# Tuning a nanobody against a bacterial transcriptional antiterminator

The target is a transcriptional antiterminator from Gammaproteobacteria, or possibly one domain of it.

Target sequence: MMPVQPLSCDLHDYIEIACLYSYALKLTLTDSTVINAVAIDTKTSNKQEFIVVKDVKVESGKPEWTDNEHSLVEIPLKSLDKIEALSLNAKFGVIKF

Starting nanobody: QVQLVESGGGSVQPGESLRLSCQASGRSVSELDMAWYRQAPGKQRELVARITTIGVLRYGDSAWGRFTISRDNTRNTVYLQMTSLNVEDTAVYYCNGILRDKGTGEVLDEYWGRGTQVTVSS

Modelled complex:
């Protein structure tokens, strides 16, 4: 599981750790949307890397993509400004992109 | 004014693939949350796939794992790549675009195409 194009090795490793341990995250997106979600997996499609999340709850921003509680949401890593680990004893606190 | 025109529909056999296109005019697809919906006879319209202005993807339950939405800004077009089609995928497929206020996220306008028929039969 290697990125198609490099994100910083440290940042990519933190995303993988979040998925491995199913961290609860607070994610700030480049459109200023802020959500809470559970990390599930990473995915690469068309040379673009994504984090796959579930249980999305919107703190601020656009509500339409949270209408279906059963859907997974795929977020391009390039569309993240910041992630915060909310899980106790997480291996990172805040990652800025 | 914004227009969305779907193409690529047709008749295929189960297991085959098909790619739908939605070409926009009047506004760039990069400014819109774009989606594909479908409606089979006697059923409610349902979300197939959505791509937001920043590339966040969401798939309807029936499409996940088989269909892929993508955006090509240079052609001002959104695609739906469909694989492993079955008879339950028979429907009219509609392109949808939503314009949102950048500051508030409120829906400012919504656009629909006229649809393209996809028929899967053996």
């Amino acid at each position: 599981m290697m990125p198609v194009q490099p994100l910083s090795c440290d940042l990519h490793d933190y995303i993988e750790i979040a998925c491995l341990y199913s961290y609860a995250l607070k994610l700030t997106l480049t459109d200023s949307t802020v959500i809470n979600a559970v990390a599930i997996d990473t995915k690469t499609s068309n040379k673009q890397e994504f984090i796959v999340v579930k249980d999305v709850k919107v703190e601020s921003g656009k509500p339409e993509w949270t209408d279906n509680e059963h859907s997974l949401v795929e977020i391009p890593l390039k569309s993240l400004d910041k992630i915060e680990a909310l899980s106790l004893n997480a291996k990172f606190g805040v990652i800025k992109f | 004014q914004v227009q969305l025109v779907e193409s690529g529909g047709g008749s295929v056999q189960p297991g085959e693939s098909l790619r739908l296109s939605c070409q926009a005019s009047g506004r760039s697809v990069s400014e819109l949350d774009m989606a594909w919906y479908r409606q089979a006879p006697g059923k409610q319209r349902e979300l197939v796939a959505r791509i937001t202005t920043i590339g966040v993807l969401r798939y309807g339950d029936s499409a996940w794992g088989r269909f892929t939405i993508s955006r090509d800004n240079t052609r001002n077009t959104v695609y739906l790549q469909m694989t492993s089609l079955n008879v339950e995928d028979t429907a009219v497929y509609y392109c949808n675009g939503i314009l949102r206020d950048k500051g508030t996220g409120e829906v400012l306008d919504e656009y629909w195409g006229r649809g393209t028929q996809v028929t899967v039969s053996s």

The site on the target includes Lys62, a short helix carrying Glu64 and Trp65, a strand from Leu72 to Pro76, and a patch formed by Leu29, Asp31 and Ser79. All structures and binding outcomes here are computed predictions, not laboratory measurements.

Each variant alters the nanobody in the working design, meaning the best one so far.

## 1. Thr52→Ser and Arg58→Leu

Both original residues rest against target Trp65, and Arg58 also reaches target Asn68 and Ser71. The variant ranks better and becomes the working design. Leu58 keeps the tryptophan contact, while Ser52 only grazes target Lys62. A compact hydrocarbon probably suits the aromatic ring, though either change could be responsible.

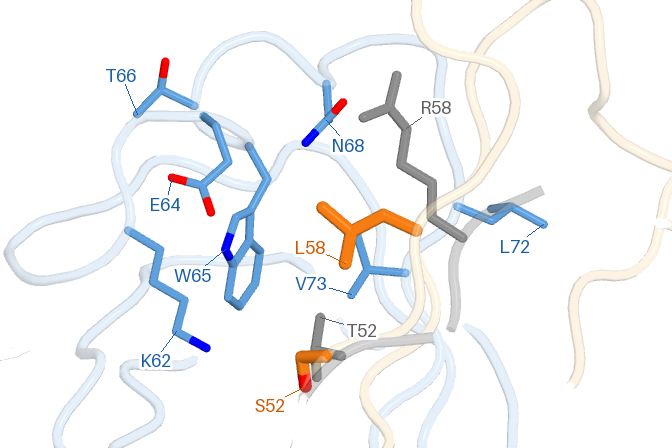
Arg58→Leu and Thr52→Ser near target Lys62, Trp65 and Asn68, with old side chains gray, new ones orange and target residues blue. Each close-up shows one of several predicted models, with close polar atoms joined by dashes; the text follows the consensus of the predictions, so the two can differ.

## 2. Thr53→Ile and Gly55→Ser

Thr53 brushes target Lys62, and Gly55 lies at the fringe of target Phe50, Glu74 and Pro76. The ranking is about the same, so neither change is kept. Ile53 finds no steady partner and Ser55 stays peripheral, suggesting that these side chains contribute little.

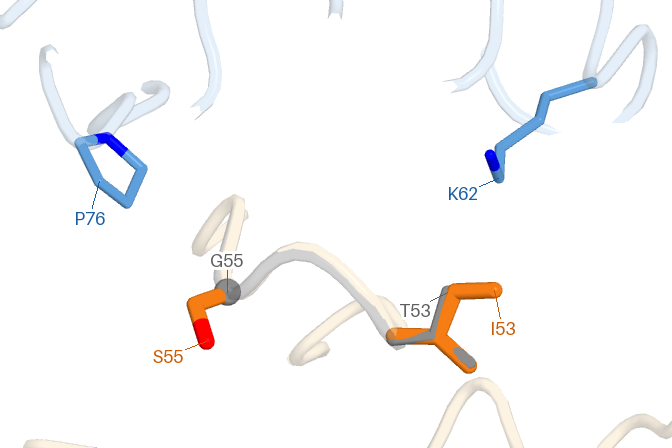
Gly55→Ser and Thr53→Ile with target Lys62 and Pro76.

## 3. Ile54→Val and Val56→Arg

Ile54 sits against target Leu29, Asp31 and Ser79, with a backbone hydrogen bond to the serine. Val56 contacts target Trp65 and Ile75. The result is a large predicted loss, and the pair is dropped. No reliable binding pose emerges. Placing a charge against hydrophobic residues could be costly, as could shortening the isoleucine.

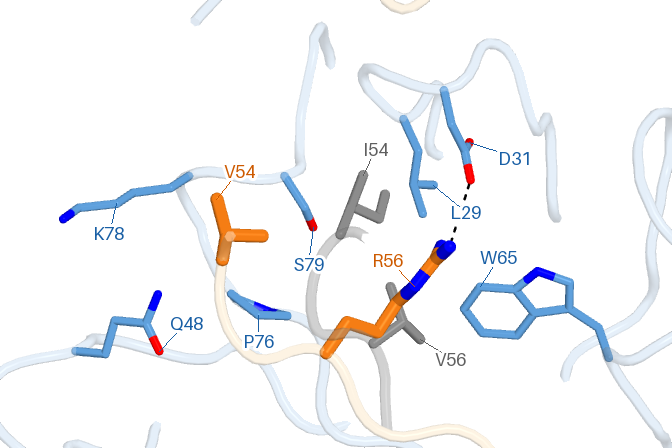
Val56→Arg and Ile54→Val with target Leu29, Asp31, Trp65 and Ser79.

## 4. Val56→Ile and Leu57→Arg

Val56 touches target Trp65 and Ile75, while Leu57 lies against target Phe50 and Glu74, pairing backbones with the latter. This variant ranks worse and is set aside.

Those contacts survive, and Arg57 adds a salt bridge to target Glu74 and a hydrogen bond to target Ser45. However, it also approaches positively charged target Lys43, and nanobody Arg100 loses its salt bridge to target Glu64. These costs may outweigh the new bonds.

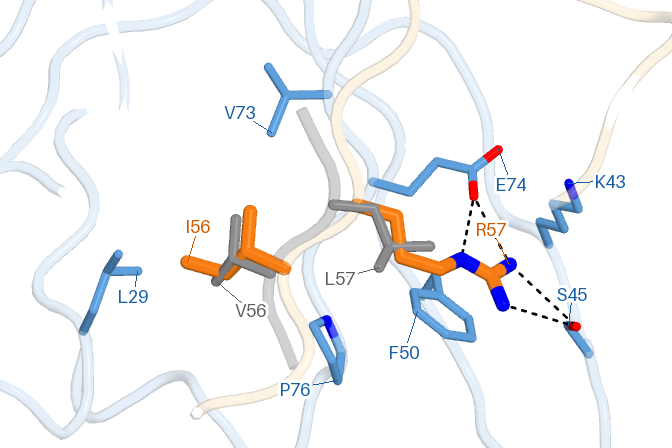
Leu57→Arg and Val56→Ile with target Lys43, Ser45, Phe50 and Glu74.

## 5. Arg50→Met and Arg100→Ser

Arg50 leans on target Glu64. Arg100 forms a salt bridge with that glutamate but also lies against target Lys62. The changes are expected to enhance affinity, and both are carried forward.

Met50 spans target Glu64 and Trp65, and Ser100 only skims the lysine. Nanobody Gly105 gains a backbone hydrogen bond with target Lys62, and nanobody Val107 meets target Pro63. Less charge repulsion and added hydrophobic contact are both plausible reasons.

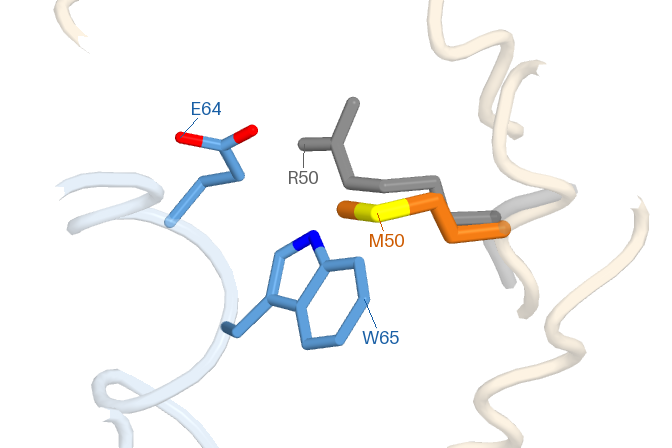
Arg50→Met beside target Glu64 and Trp65.

## 6. Leu58→Gln and Ser100→Pro

Leu58 covers target Trp65 and Val73, while Ser100 hardly reaches target Lys62. The pair is predicted to destabilize the complex and is not kept. Gln58 retains its neighbors and bonds to the tryptophan's backbone. Pro100 presses against the lysine, which loses its bond with nanobody Gly105. Glutamine may be too polar here, or proline may constrain the CDR3 loop.

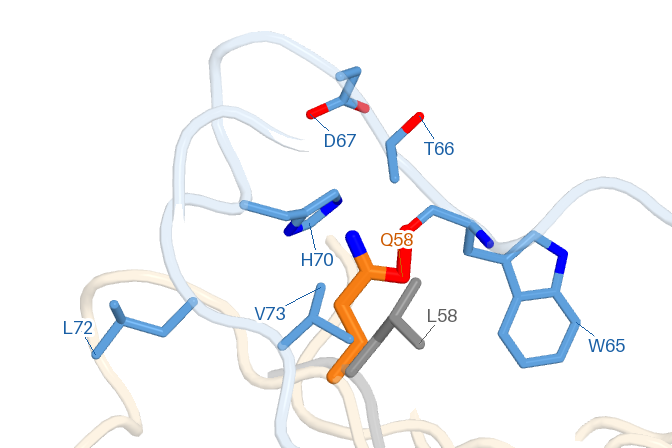
Leu58→Gln with target Trp65, Leu72 and Val73.

## 7. Gly55→Glu and Tyr59→Asn

Gly55 skirts target Phe50, Glu74 and Pro76. Tyr59 makes backbone hydrogen bonds to target Ser71 and Leu72 and rests on Glu74. Predicted affinity is essentially unchanged, and the working design stands. Glu55 remains marginal. Asn59 keeps the bond to target Leu72 and adds one to Glu74, perhaps compensating for the missing ring.

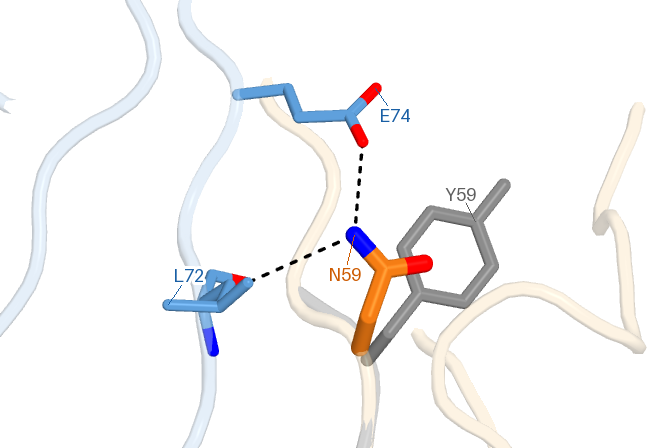
Tyr59→Asn beside target Leu72 and Glu74.

## 8. Ile54→Ala and Ile98→Phe

Ile54 occupies the target's Leu29 patch, and Ile98 contacts target Glu64. The variant ranks far worse and is discarded. Phe98 still meets the glutamate, but Ala54 retains only its backbone bond, and nanobody Gly105 and Val107 lose their contacts. Alanine is probably too small to cover the patch.

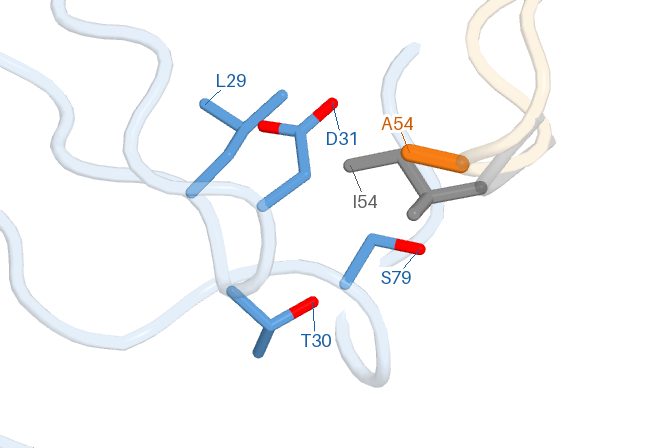
Ile54→Ala with target Leu29, Asp31 and Ser79.

## 9. Ile54→Arg and Ile98→Val

The same isoleucines change, one at the target's Leu29 patch and one at its Glu64. A large predicted loss rules the pair out. Without a dependable pose, contacts cannot explain it, although a long, charged arginine may fit the patch poorly.

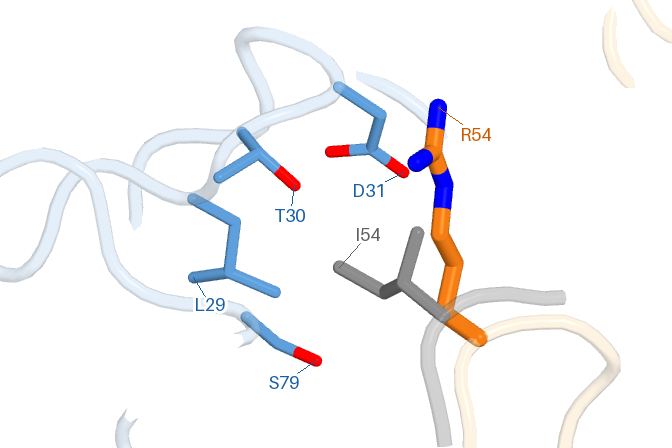
Ile54→Arg with target Leu29, Asp31 and Ser79.

## 10. Ile54→Glu and Lys102→Tyr

Ile54 contacts the patch that includes target Asp31, which Lys102 only brushes. These changes are expected to reduce affinity sharply and are dropped. The nanobody shifts, and neither new residue holds a steady contact. Repulsion between Glu54 and the target's aspartate is a likely contributor.

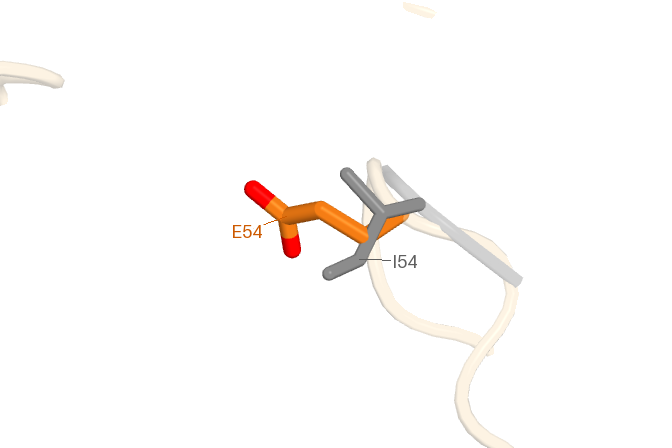
Ile54→Glu, with the old nanobody laid onto the new pose and no target residue close enough to draw.

## 11. Ile54→Leu and Tyr59→Gly

Ile54 rests on the target's Leu29 patch, and Tyr59 holds target Ser71, Leu72 and Glu74. This combination ranks far worse and is not adopted. Leu54 covers the patch but lacks the bond to target Ser79, while Gly59 loses both backbone bonds. Leucine's different branching and glycine's flexibility may each disturb the CDR2 backbone.

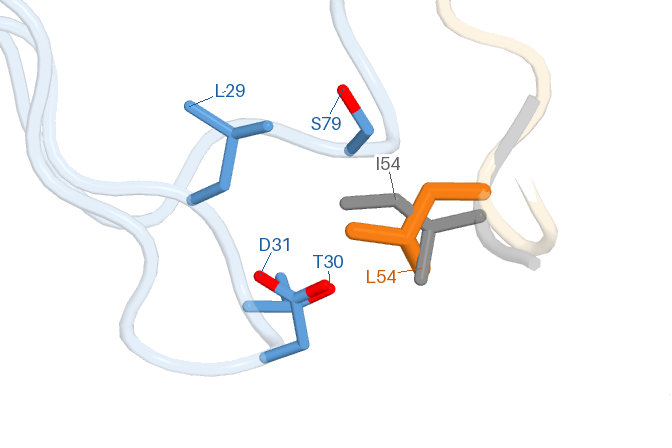
Ile54→Leu with target Leu29, Asp31 and Ser79.

## 12. Ser52→Asn and Ile98→Leu

Ser52 lightly touches target Trp65, and Ile98 lies against target Glu64. A predicted loss leaves the working design as it is. Asn52 makes only glancing contacts, Leu98 has no steady partner, and nanobody Gly105 and Val107 lose theirs. Whether these losses cause the decline is unclear.

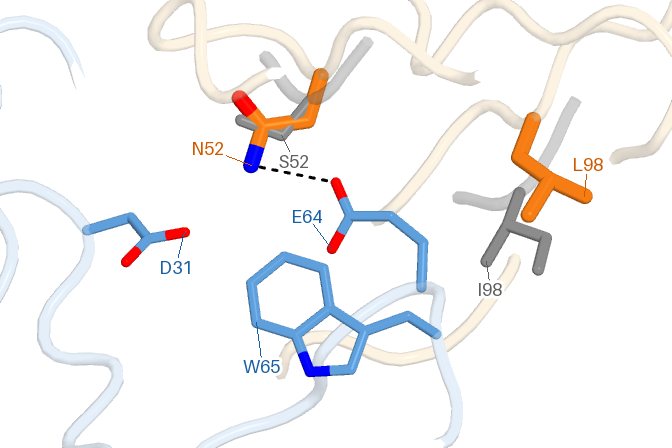
Ser52→Asn and Ile98→Leu with target Asp31, Glu64 and Trp65.

## 13. Gly55→Ser and Ile98→Asn

Gly55 borders target Phe50, Glu74 and Pro76, while Ile98 contacts target Glu64. The pair is predicted to stabilize the complex and joins the working design.

Both new residues touch the target only lightly, and the contacts of nanobody Gly105 and Val107 disappear, so the interface does not explain the gain. Ser55 was part of neutral variant 2, which hints at Asn98, but neither change is tested alone.

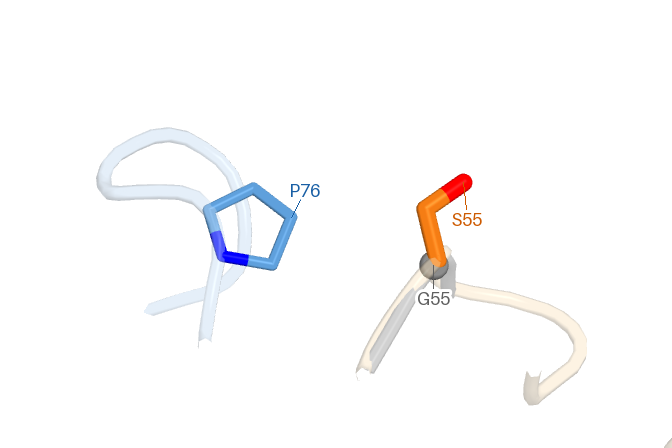
Gly55→Ser beside target Pro76.

## 14. Ile54→Leu and Leu57→Ser

Ile54 sits on the target's Leu29 patch, and Leu57 on its Phe50 and Glu74. Expected affinity falls steeply, so both changes are rejected. Leu54 again lacks the bond to target Ser79. Ser57 hydrogen-bonds to the glutamate but gives up the phenylalanine contact. Either loss could matter.

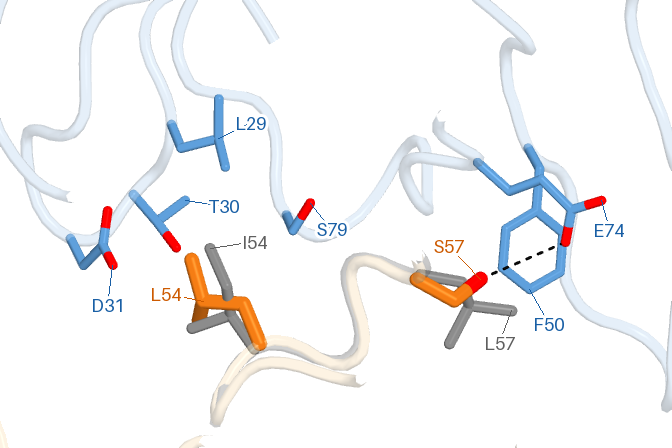
Ile54→Leu and Leu57→Ser with target Leu29, Phe50, Glu74 and Ser79.

## 15. Ser55→Gly and Leu58→Arg

Both changes restore starting residues. Ser55 grazes target Phe50, Glu74 and Pro76, and Leu58 covers target Trp65 and Val73. The variant ranks worse and is not kept. Arg58 bonds to the backbones of target Glu64 and Asp67 but leaves Val73, and nanobody Tyr59 loses its hold on target Leu72 and Glu74. With variants 1 and 6, this suggests that position 58 prefers a nonpolar side chain.

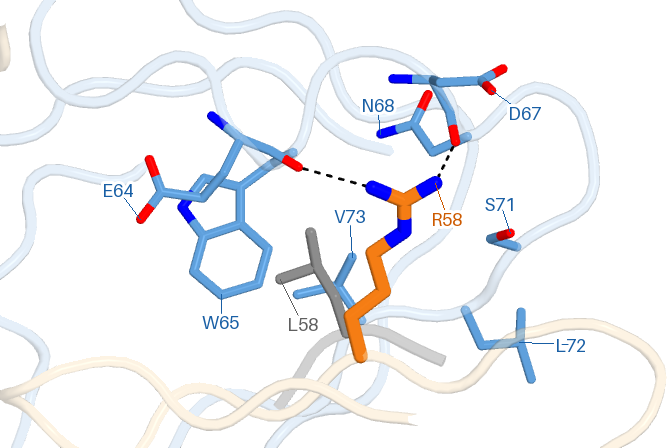
Leu58→Arg with target Glu64, Trp65, Asp67 and Val73.

## 16. Tyr59→Ser and Ser100→Gly

Tyr59 engages target Ser71, Leu72 and Glu74, whereas Ser100 just skims target Lys62 and Glu64. The predicted loss is large, and the working design stays. Ser59 loses the backbone bonds and the glutamate contact, and Gly100 has no steady partner. As in variant 11, a very small residue at 59 may loosen the strand pairing.

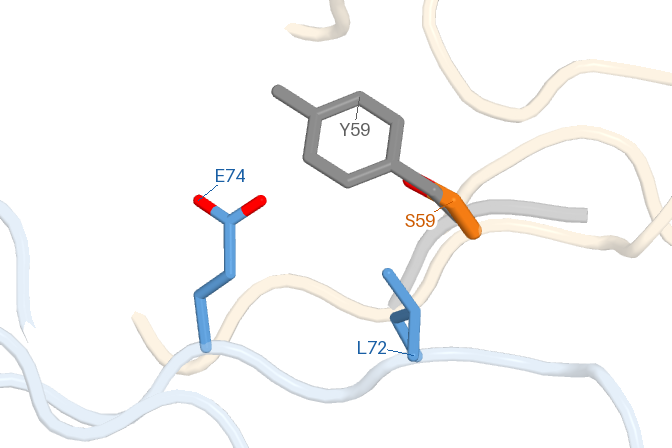
Tyr59→Ser beside target Leu72 and Glu74.

## The resulting design and what the target wants

The best design is variant 13, which ranks far better than the start. It carries Arg50→Met, Thr52→Ser, Gly55→Ser, Arg58→Leu, Ile98→Asn and Arg100→Ser.

Final nanobody: QVQLVESGGGSVQPGESLRLSCQASGRSVSELDMAWYRQAPGKQRELVAMISTISVLLYGDSAWGRFTISRDNTRNTVYLQMTSLNVEDTAVYYCNGNLSDKGTGEVLDEYWGRGTQVTVSS

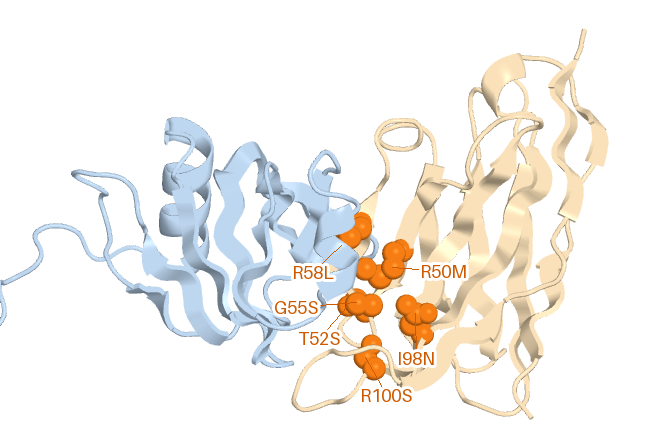
The final complex, with the target pale blue, the nanobody pale orange and side chains that differ from the start as orange spheres.

The predictions favor an interface carried by CDR2, although paired changes make each preference an inference. Nanobody Ile54 covers the target's Leu29 patch and bonds to its Ser79, and every variant replacing it ranks far worse, even with leucine. Nonpolar side chains at nanobody positions 50, 56 and 58 surround target Trp65. Nanobody Leu57 and Tyr59 pair with the target strand, with the leucine also covering target Phe50. Asparagine appears tolerable at 59, and small polar residues suit 52, 98 and 100.

The predictions disfavor arginine at nanobody positions 54 and 56 to 58, glycine or serine at 59, and positive charge near target Lys43 or Lys62. They favor keeping hydrophobic contacts and backbone pairing over adding side-chain hydrogen bonds.